The starting design is a nanobody (VHH) modelled against a HicA family addiction module toxin from Burkholderiaceae.

Target sequence: MSKHFSSDKDMHAAIASLVRDGWTHQTKGRGKHPKVIAPNGRAMSYPLTPSDWRAVRNLRRDAARLAALPRGKSRQG

Starting nanobody: AVQLQASGGGFVQPGGSLRLSCAASGFTASSYTTGWFRQAPGKEREFVSAIISYRGITYYADSVKGRFTISRDNSKNTVYLQMNSLRAEDTATYYCAAREAGHSYDAEDYKYWGQGTQVTVSS

Computed backbone of the complex, before any changes:
Amino acid sequence: MSKHFSSDKDMHAAIASLVRDGWTHQTKGRGKHPKVIAPNGRAMSYPLTPSDWRAVRNLRRDAARLAALPRGKSRQG
Amino acid sequence: AVQLQASGGGFVQPGGSLRLSCAASGFTASSYTTGWFRQAPGKEREFVSAIISYRGITYYADSVKGRFTISRDNSKNTVYLQMNSLRAEDTATYYCAAREAGHSYDAEDYKYWGQGTQVTVSS
Repeated sequence: MSKHFSSDKDMHAAIASLVRDGWTHQTKGRGKHPKVIAPNGRAMSYPLTPSDWRAVRNLRRDAARLAALPRGKSRQG
Repeated sequence: AVQLQASGGGFVQPGGSLRLSCAASGFTASSYTTGWFRQAPGKEREFVSAIISYRGITYYADSVKGRFTISRDNSKNTVYLQMNSLRAEDTATYYCAAREAGHSYDAEDYKYWGQGTQVTVSS
């Protein structure tokens, strides 16, 4: 059974590519927005139904920036 | 040192407006994602709005869409939250927060936090 990451085909493909590259996909247990977690432990959210075609390109850019940061500390507010 | 200072809270009647400010120092606001969260007594901090770095794409919680507008003034290194058509359920302490890259709806993913500013909506 294939995983469903988004109803948007481009977003789905982008998230699937991250998962293949070692990112972890996380769905919150309270029906909250999904996250992807980079190998360095840092996380970001993505829109399930992006309203802007550029959202996928922005997500890829943000993912690359996030993965390039040093392994994150647990600094939650 | 990265610092955030939220201000602009106050008392307002239902239907009124307030503009919150989040002044940043120690980093360039346009390089980070800035988010607004709010917390009412006895409740968990909840996401309100965010503006991501670079292109300034914005996100809103469903409960505030159409009433609140987030914006950034790079010349003042400040992010704003314009709150219109305020309701009693908007009463909370509002916090601004920042993270290094990308969007998140979850407060736990934001590294830097300002002190809160109180918004009270009451007749």

Numbering runs sequentially along each chain, not by an antibody scheme, and residues belong to the binder unless marked as the target's. CDR3 supplies most of the interface: His103 pairs backbones with target Ser45, Ala101 rests against a target helix, and Asp106, Glu108 and Asp109 gather around target Lys35. CDR1 and CDR2 meet the same helix as Ala101. All structures and outcomes here are computed, not measured in an experiment. Each variant is compared with the reference, the best design so far.

Q: Arg99 hydrogen-bonds to the backbone of target Ala43, Gly102 grazes target Met44 and Asp62, and Glu108 forms salt bridges with target Lys28 and Lys35. What happens with Arg99Ile, Gly102Ile and Glu108Lys together?

A: The variant scores far below the reference and cannot be placed reliably. Lys108 may repel the target lysines, but a lost hydrogen bond or added bulk could also contribute.

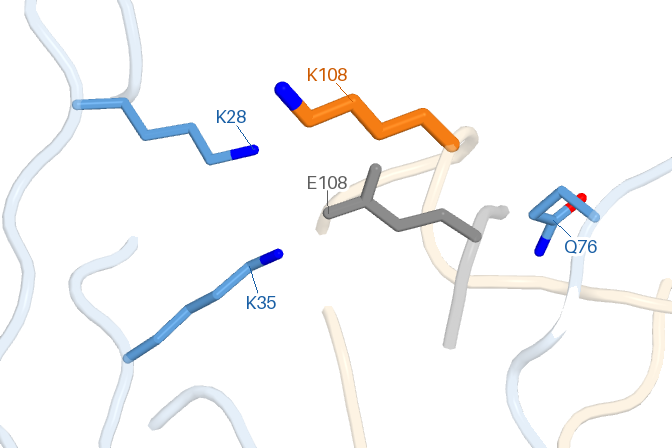
Glu108Lys, with the old side chain gray, the new one orange, and target Lys28, Lys35 and Gln76 blue. In every panel, a dashed line is a polar contact in that particular model; the text counts only contacts that most of the models share.

Q: In CDR2, Ile57 rests on target Asn58. How does Ile57Gly fare?

A: It scores above the reference and is carried forward. Glycine only brushes target Asn58, and Tyr54 leaves target Arg61. The contacts do not explain the gain, though glycine may let the loop relax.

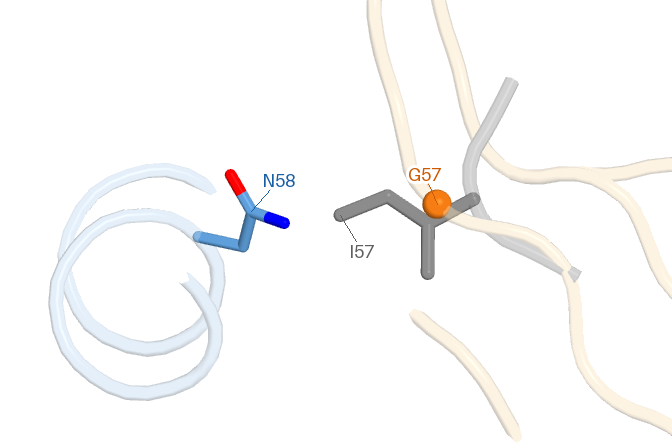
Ile57Gly beside target Asn58.

Q: Ala101 in CDR3 sits against target Arg65 and Leu66. What does Ala101His do?

A: The result falls far below the reference, with no dependable pose. A histidine ring probably needs more room than the helix leaves here.

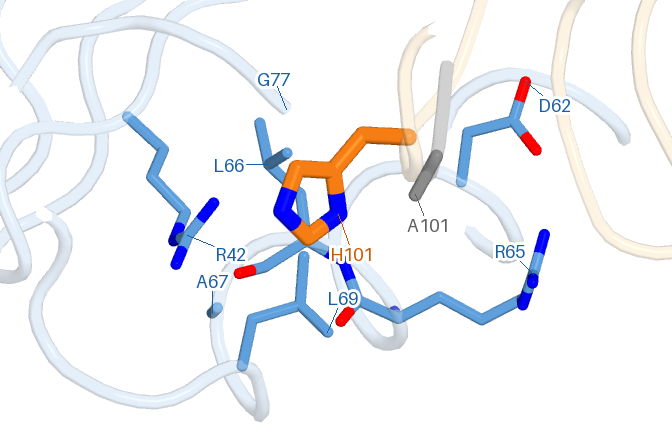
Ala101His laid onto the reference pose, near target Asp62, Arg65, Leu66 and Leu69.

Q: Arg99 bonds to the backbone of target Ala43 and now also touches target Gly77. How does Arg99Lys compare?

A: It scores below the reference. Lysine keeps the hydrogen bond, but positions 99 and 100 lose target Gly77, and Lys111 loses target Gln76. Arginine's broad, flat tip may offer something that charge alone does not.

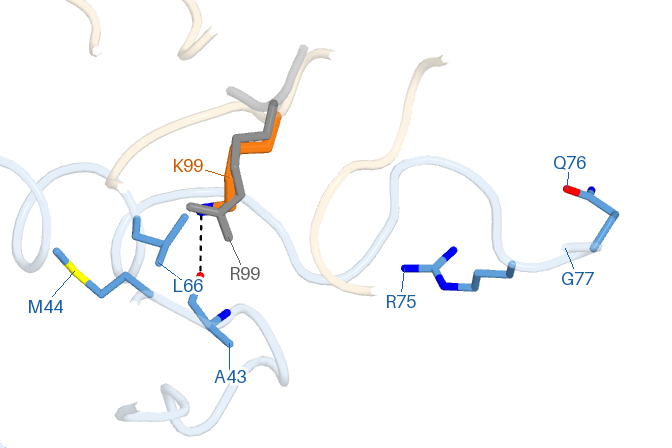
Arg99Lys near target Ala43, Gln76 and Gly77.

Q: Lys111, late in CDR3, lies against target Gln76. What follows from Lys111Asp?

A: This variant scores above the reference and replaces it, keeping Gly57. Asp111 forms a salt bridge with target Arg42, so an acid plausibly suits this basic surface better. Tyr54 gains a hydrogen bond to target Asp62 and contact with target Arg65, while Arg55 meets target Asn58. Arg99 and Glu100 release target Gly77.

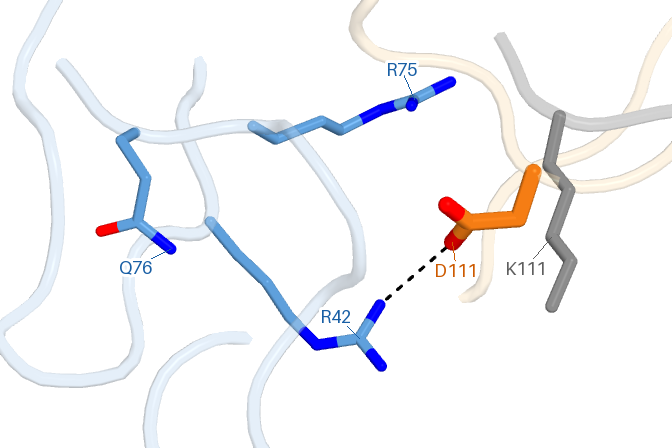
Lys111Asp with target Arg42, Arg75 and Gln76.

Q: Asp106, Glu108 and Asp109 each form a salt bridge with target Lys35. Where does the combination of Asp106Phe, Glu108Tyr and Asp109Glu land?

A: Far below the reference, and without a trustworthy pose. Trading two acids for aromatic rings likely undermines the charge pairing, although no change is tested separately.

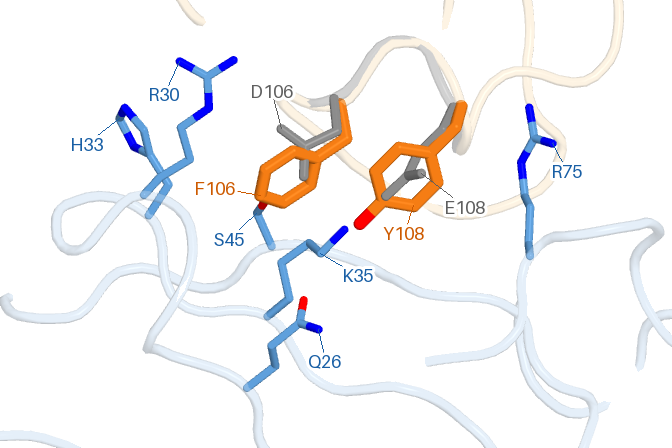
Asp106Phe and Glu108Tyr laid onto the reference pose, near target Arg30, His33 and Lys35.

Q: Thr34 in CDR1 has no lasting contact with the target. What is the effect of Thr34Met?

A: The design scores below the reference. Methionine makes no steady contact either, and Tyr54 loses its hydrogen bond to target Asp62. The effect may be indirect, through the packing that supports the loops.

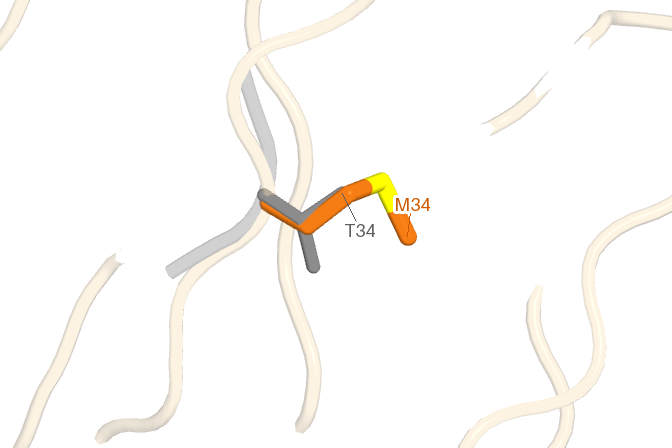
Thr34Met, with no target residue near enough to draw.

Q: Arg55 touches target Asn58 and pairs with target Asp62, Ser104 skims target Lys35 and Ser45, and Tyr110 has no stable target partner. How do Arg55Tyr, Ser104Thr and Tyr110His do together?

A: They score far below the reference. Tyr55 lies along target Asn58, Arg61 and Asp62, hydrogen-bonding to the last, while contacts at 104 and 110 are unchanged. Glu108 loses its salt bridge to target Lys35. Lost charge pairs may outweigh the new packing, but no single change can be blamed.

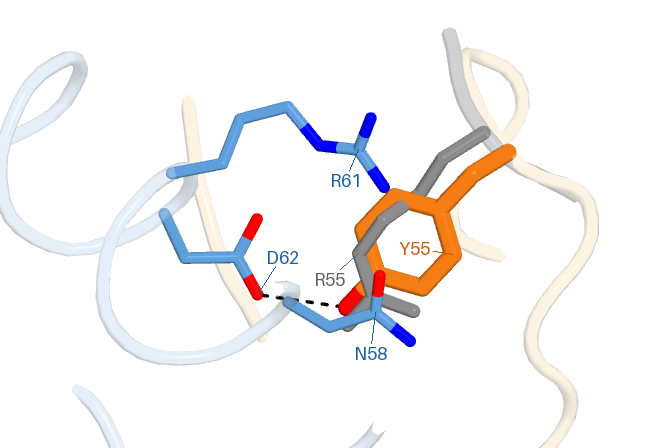
Arg55Tyr with target Asn58, Arg61 and Asp62.

Q: Gly102 lightly touches target Asp62, Ser104 grazes target Lys35 and Ser45, and Glu108 pairs with that lysine. What comes of Gly102Ser, Ser104Asp and Glu108Asp?

A: The trio ends up far below the reference, and its placement is uncertain. Enlarging two small residues could distort CDR3, and the shorter acid might reach the lysine less easily.

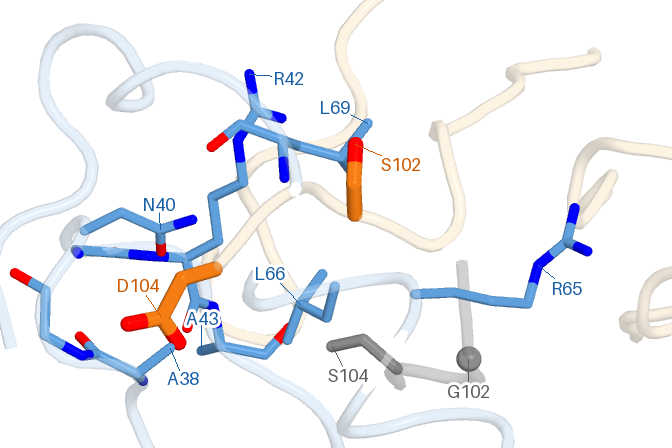
Ser104Asp and Gly102Ser laid onto the reference pose, with target residues including Arg42, Ala43 and Arg65.

Q: Ser104 makes only glancing contact with target Lys35 and Ser45. How does Ser104Lys alone fare?

A: It scores far below the reference, and no convincing pose emerges. A long, positive side chain beside target Lys35 is probably a poor substitute for a small, neutral hydroxyl group.

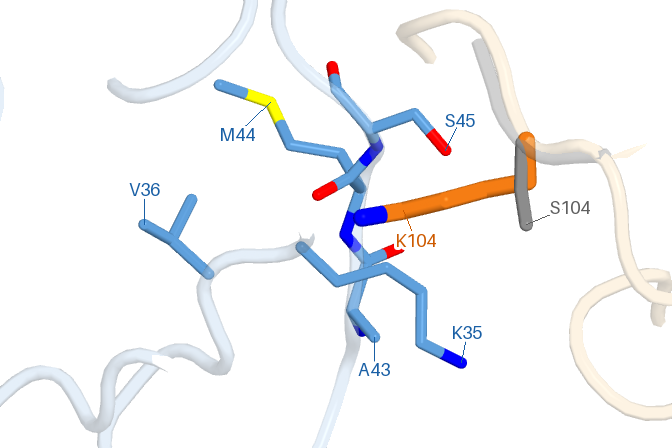
Ser104Lys laid onto the reference pose, near target Lys35, Ala43 and Ser45.

Q: What about Ser104Leu, at the same spot beside target Lys35 and Ser45?

A: This too lands far below the reference without a reliable pose. Leucine is uncharged, so repulsion cannot be the whole story at this position. Extra bulk or the missing hydroxyl could account for both results.

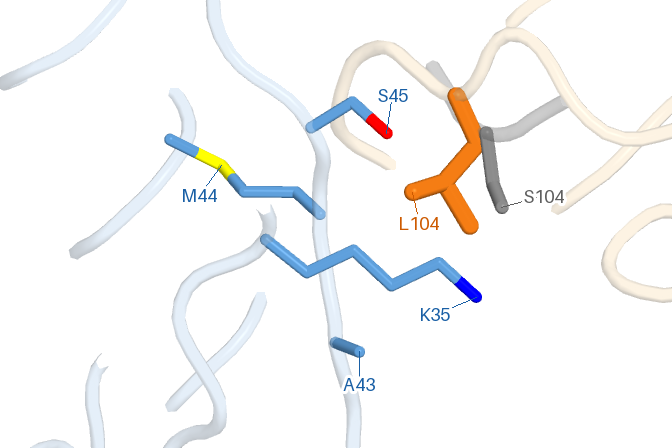
Ser104Leu with target Lys35, Ala43, Met44 and Ser45.

Q: Arg55 in CDR2 contacts target Asn58 and forms a salt bridge with target Asp62. What does Arg55Asp bring?

A: A score below the reference. Asp55 pairs with target Arg57 and Arg61, Glu108 and Asp109 reach target Arg75, and Tyr105 gains a backbone hydrogen bond to target Ser45. However, both Tyr54 and position 55 lose their bonds to target Asp62, which may matter more than the added salt bridges.

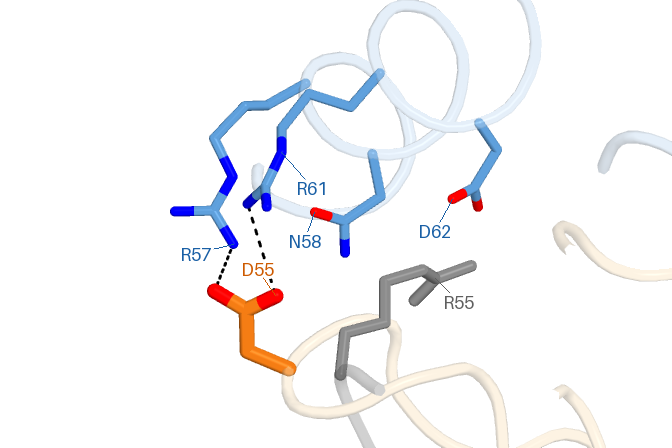
Arg55Asp with target Arg57, Asn58, Arg61 and Asp62.

Q: Tyr54 hydrogen-bonds with target Arg61 and Asp62 and leans on target Arg65. Ala101 meets target Arg65 and Leu66, and Ser104 brushes target Lys35 and Ser45. How do Tyr54Thr, Ala101Thr and Ser104Gly perform?

A: Together they score far below the reference, leaving the pose unresolved. Loss of the ring, crowding at 101 and removal of the serine side chain are all possible causes.

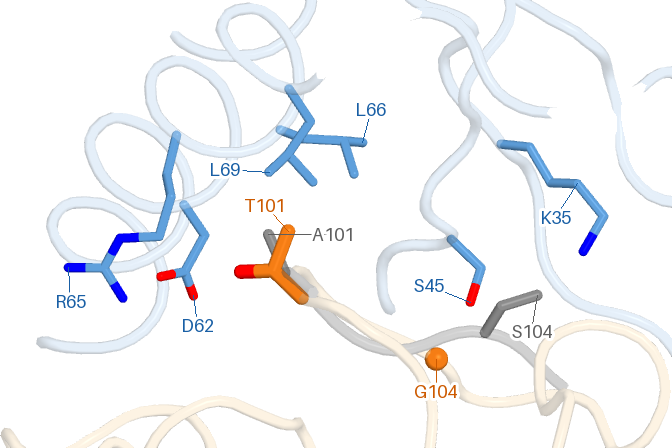
Ala101Thr and Ser104Gly near target Lys35, Ser45, Arg65 and Leu66.

Q: Asp106 is one of the acids paired with target Lys35. Where does Asp106Ser stand?

A: Far below the reference. Serine still hydrogen-bonds to the lysine, suggesting that the charge is what matters. In CDR2, Tyr54 and Arg55 also lose their bonds to target Asp62, and Arg55 leaves target Asn58.

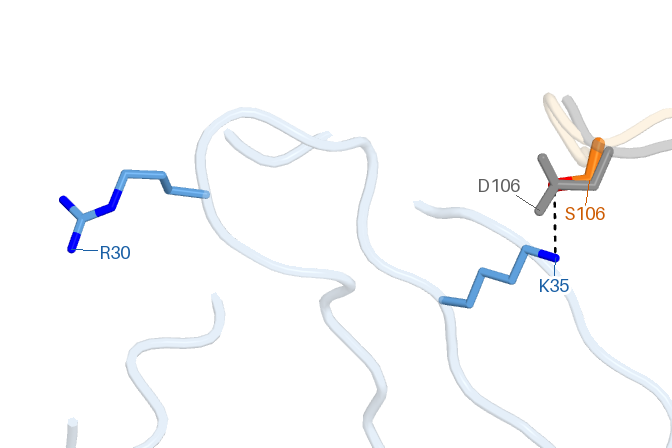
Asp106Ser with target Arg30 and Lys35.

Q: Ser104 sits at the fringe of target Lys35 and Ser45. What happens when Ser104Ala removes its hydroxyl?

A: The variant scores far below the reference. The pose shifts, and alanine grazes only target Ser45. Tyr105 gains a backbone hydrogen bond to that residue, but CDR2 loses contacts with target Asn58, Asp62 and Arg65. Bulk cannot explain this, so the hydroxyl may help hold CDR3 in shape.

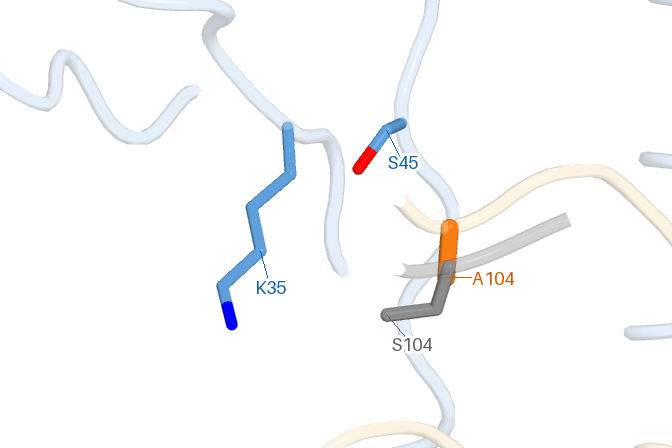
Ser104Ala with target Lys35 and Ser45.

Q: Tyr105 lies against His33 and Ser45 in the target's loops. How does Tyr105Val compare?

A: It comes out far below the reference. Valine still touches target His33 and makes a backbone hydrogen bond to target Ser45, but no longer packs against it. Ser53 and Glu100 gain bonds to target Arg65 and Tyr59 meets target Pro47, while CDR2 loses contacts with target Asn58 and Asp62. The ring likely covers a surface that valine cannot span.

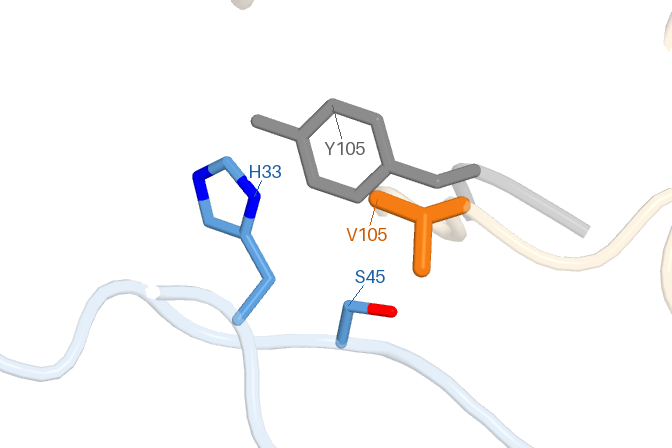
Tyr105Val with target His33 and Ser45.

Q: Glu108 forms a salt bridge with target Lys35. What is the outcome of Glu108Asn?

A: The score drops far below the reference. Asparagine finds no steady partner and the binder shifts: Tyr54 trades target Arg65 for target Arg61, and Arg55 loses target Asn58 and Asp62. Glutamate's charge and reach probably help anchor the pose.

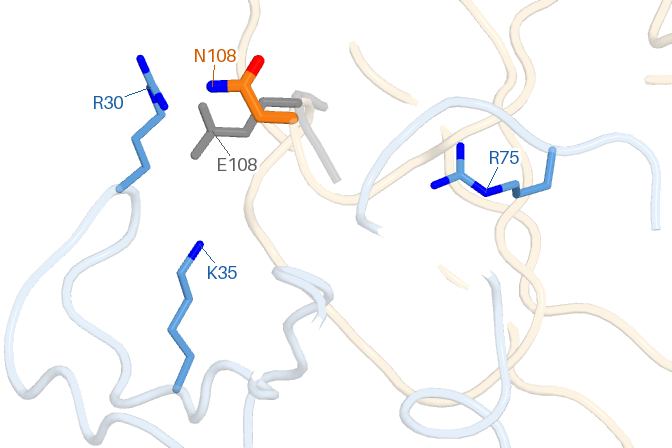
Glu108Asn with target Arg30, Lys35 and Arg75.

Q: With Asp111 in place, Arg99 contacts only the backbone of target Ala43. How does Arg99Lys fare in this setting?

A: Again it scores below the reference. The hydrogen bond survives, and Glu100 gains a backbone hydrogen bond to target Arg65, so the contacts leave the preference for arginine unexplained.

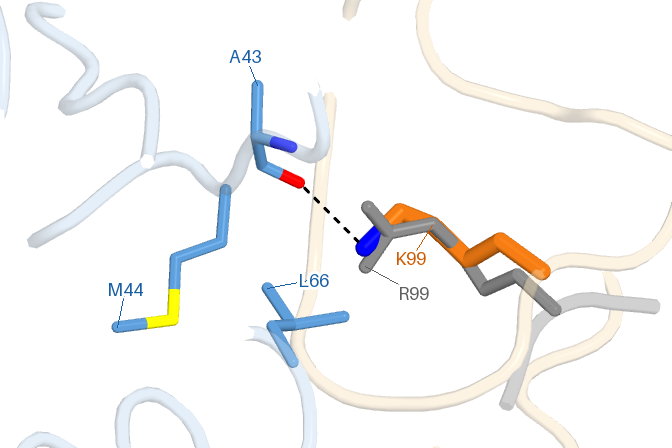
Arg99Lys with target Ala43, Met44 and Leu66.

Q: Ser53 and Thr58 in CDR2 lack steady target contacts, while His103 pairs backbones with target Ser45. What do Ser53Ile, Thr58Lys and His103Phe do together?

A: They score above the reference, and all three are kept. Ile53 rests on target Arg65, Lys58 has no steady partner, and Phe103 retains the backbone bond while packing against target Ser45 and Tyr46. Ile52 and Tyr54 take over from Arg55 in packing on target Asn58. Tyr54 also settles on target Arg61, giving up target Arg65 and its hydrogen bond to target Asp62. Added nonpolar packing is a plausible cause, but the credit belongs to the set.

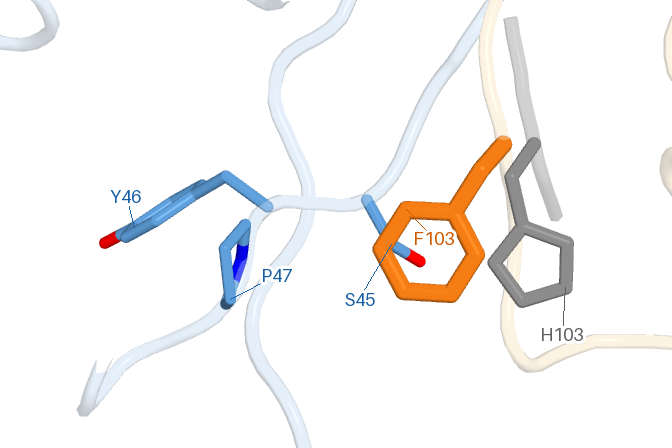
His103Phe with target Ser45, Tyr46 and Pro47.

The best design overall carries Ser53Ile, Ile57Gly, Thr58Lys, His103Phe and Lys111Asp. It scores far above the start, and its interface is predicted with moderate confidence.

Final nanobody: AVQLQASGGGFVQPGGSLRLSCAASGFTASSYTTGWFRQAPGKEREFVSAIIIYRGGKYYADSVKGRFTISRDNSKNTVYLQMNSLRAEDTATYYCAAREAGFSYDAEDYDYWGQGTQVTVSS

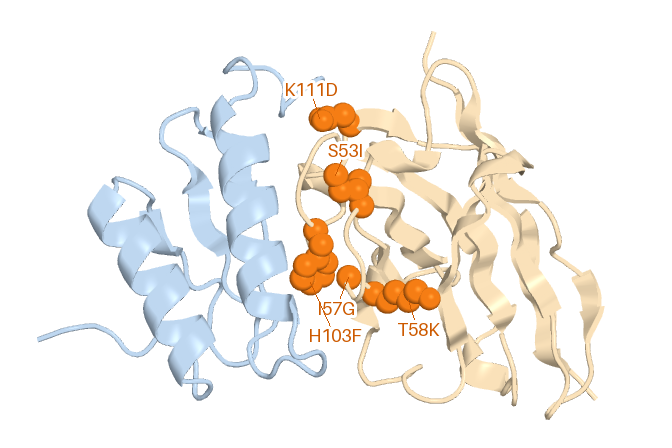
The final complex, with the target pale blue, the binder pale orange and the side chains that differ from the start as orange spheres.

Against this target, the predictions favor an acidic CDR3, with Asp106, Glu108 and Asp109 surrounding target Lys35. They also prefer aspartate to lysine at 111, although its salt bridge is absent from the final model. Around target Ala43 and Ser45, they favor arginine at 99, backbone pairing at 103 and a broad ring at 105. Position 101 appears to need a small side chain, and 104 prefers serine to both larger residues and alanine.

Along the target helix, the favored CDR2 has glycine at 57 and keeps Tyr54 and Arg55. Ile53, Lys58 and CDR3's Phe103 are supported only as a group. The changes to avoid are neutralizing 106 or 108, enlarging 101, replacing Ser104, shrinking Tyr105, reversing the charge at 55 and placing methionine at 34, even where the old residue seems to touch little or the new one adds contacts.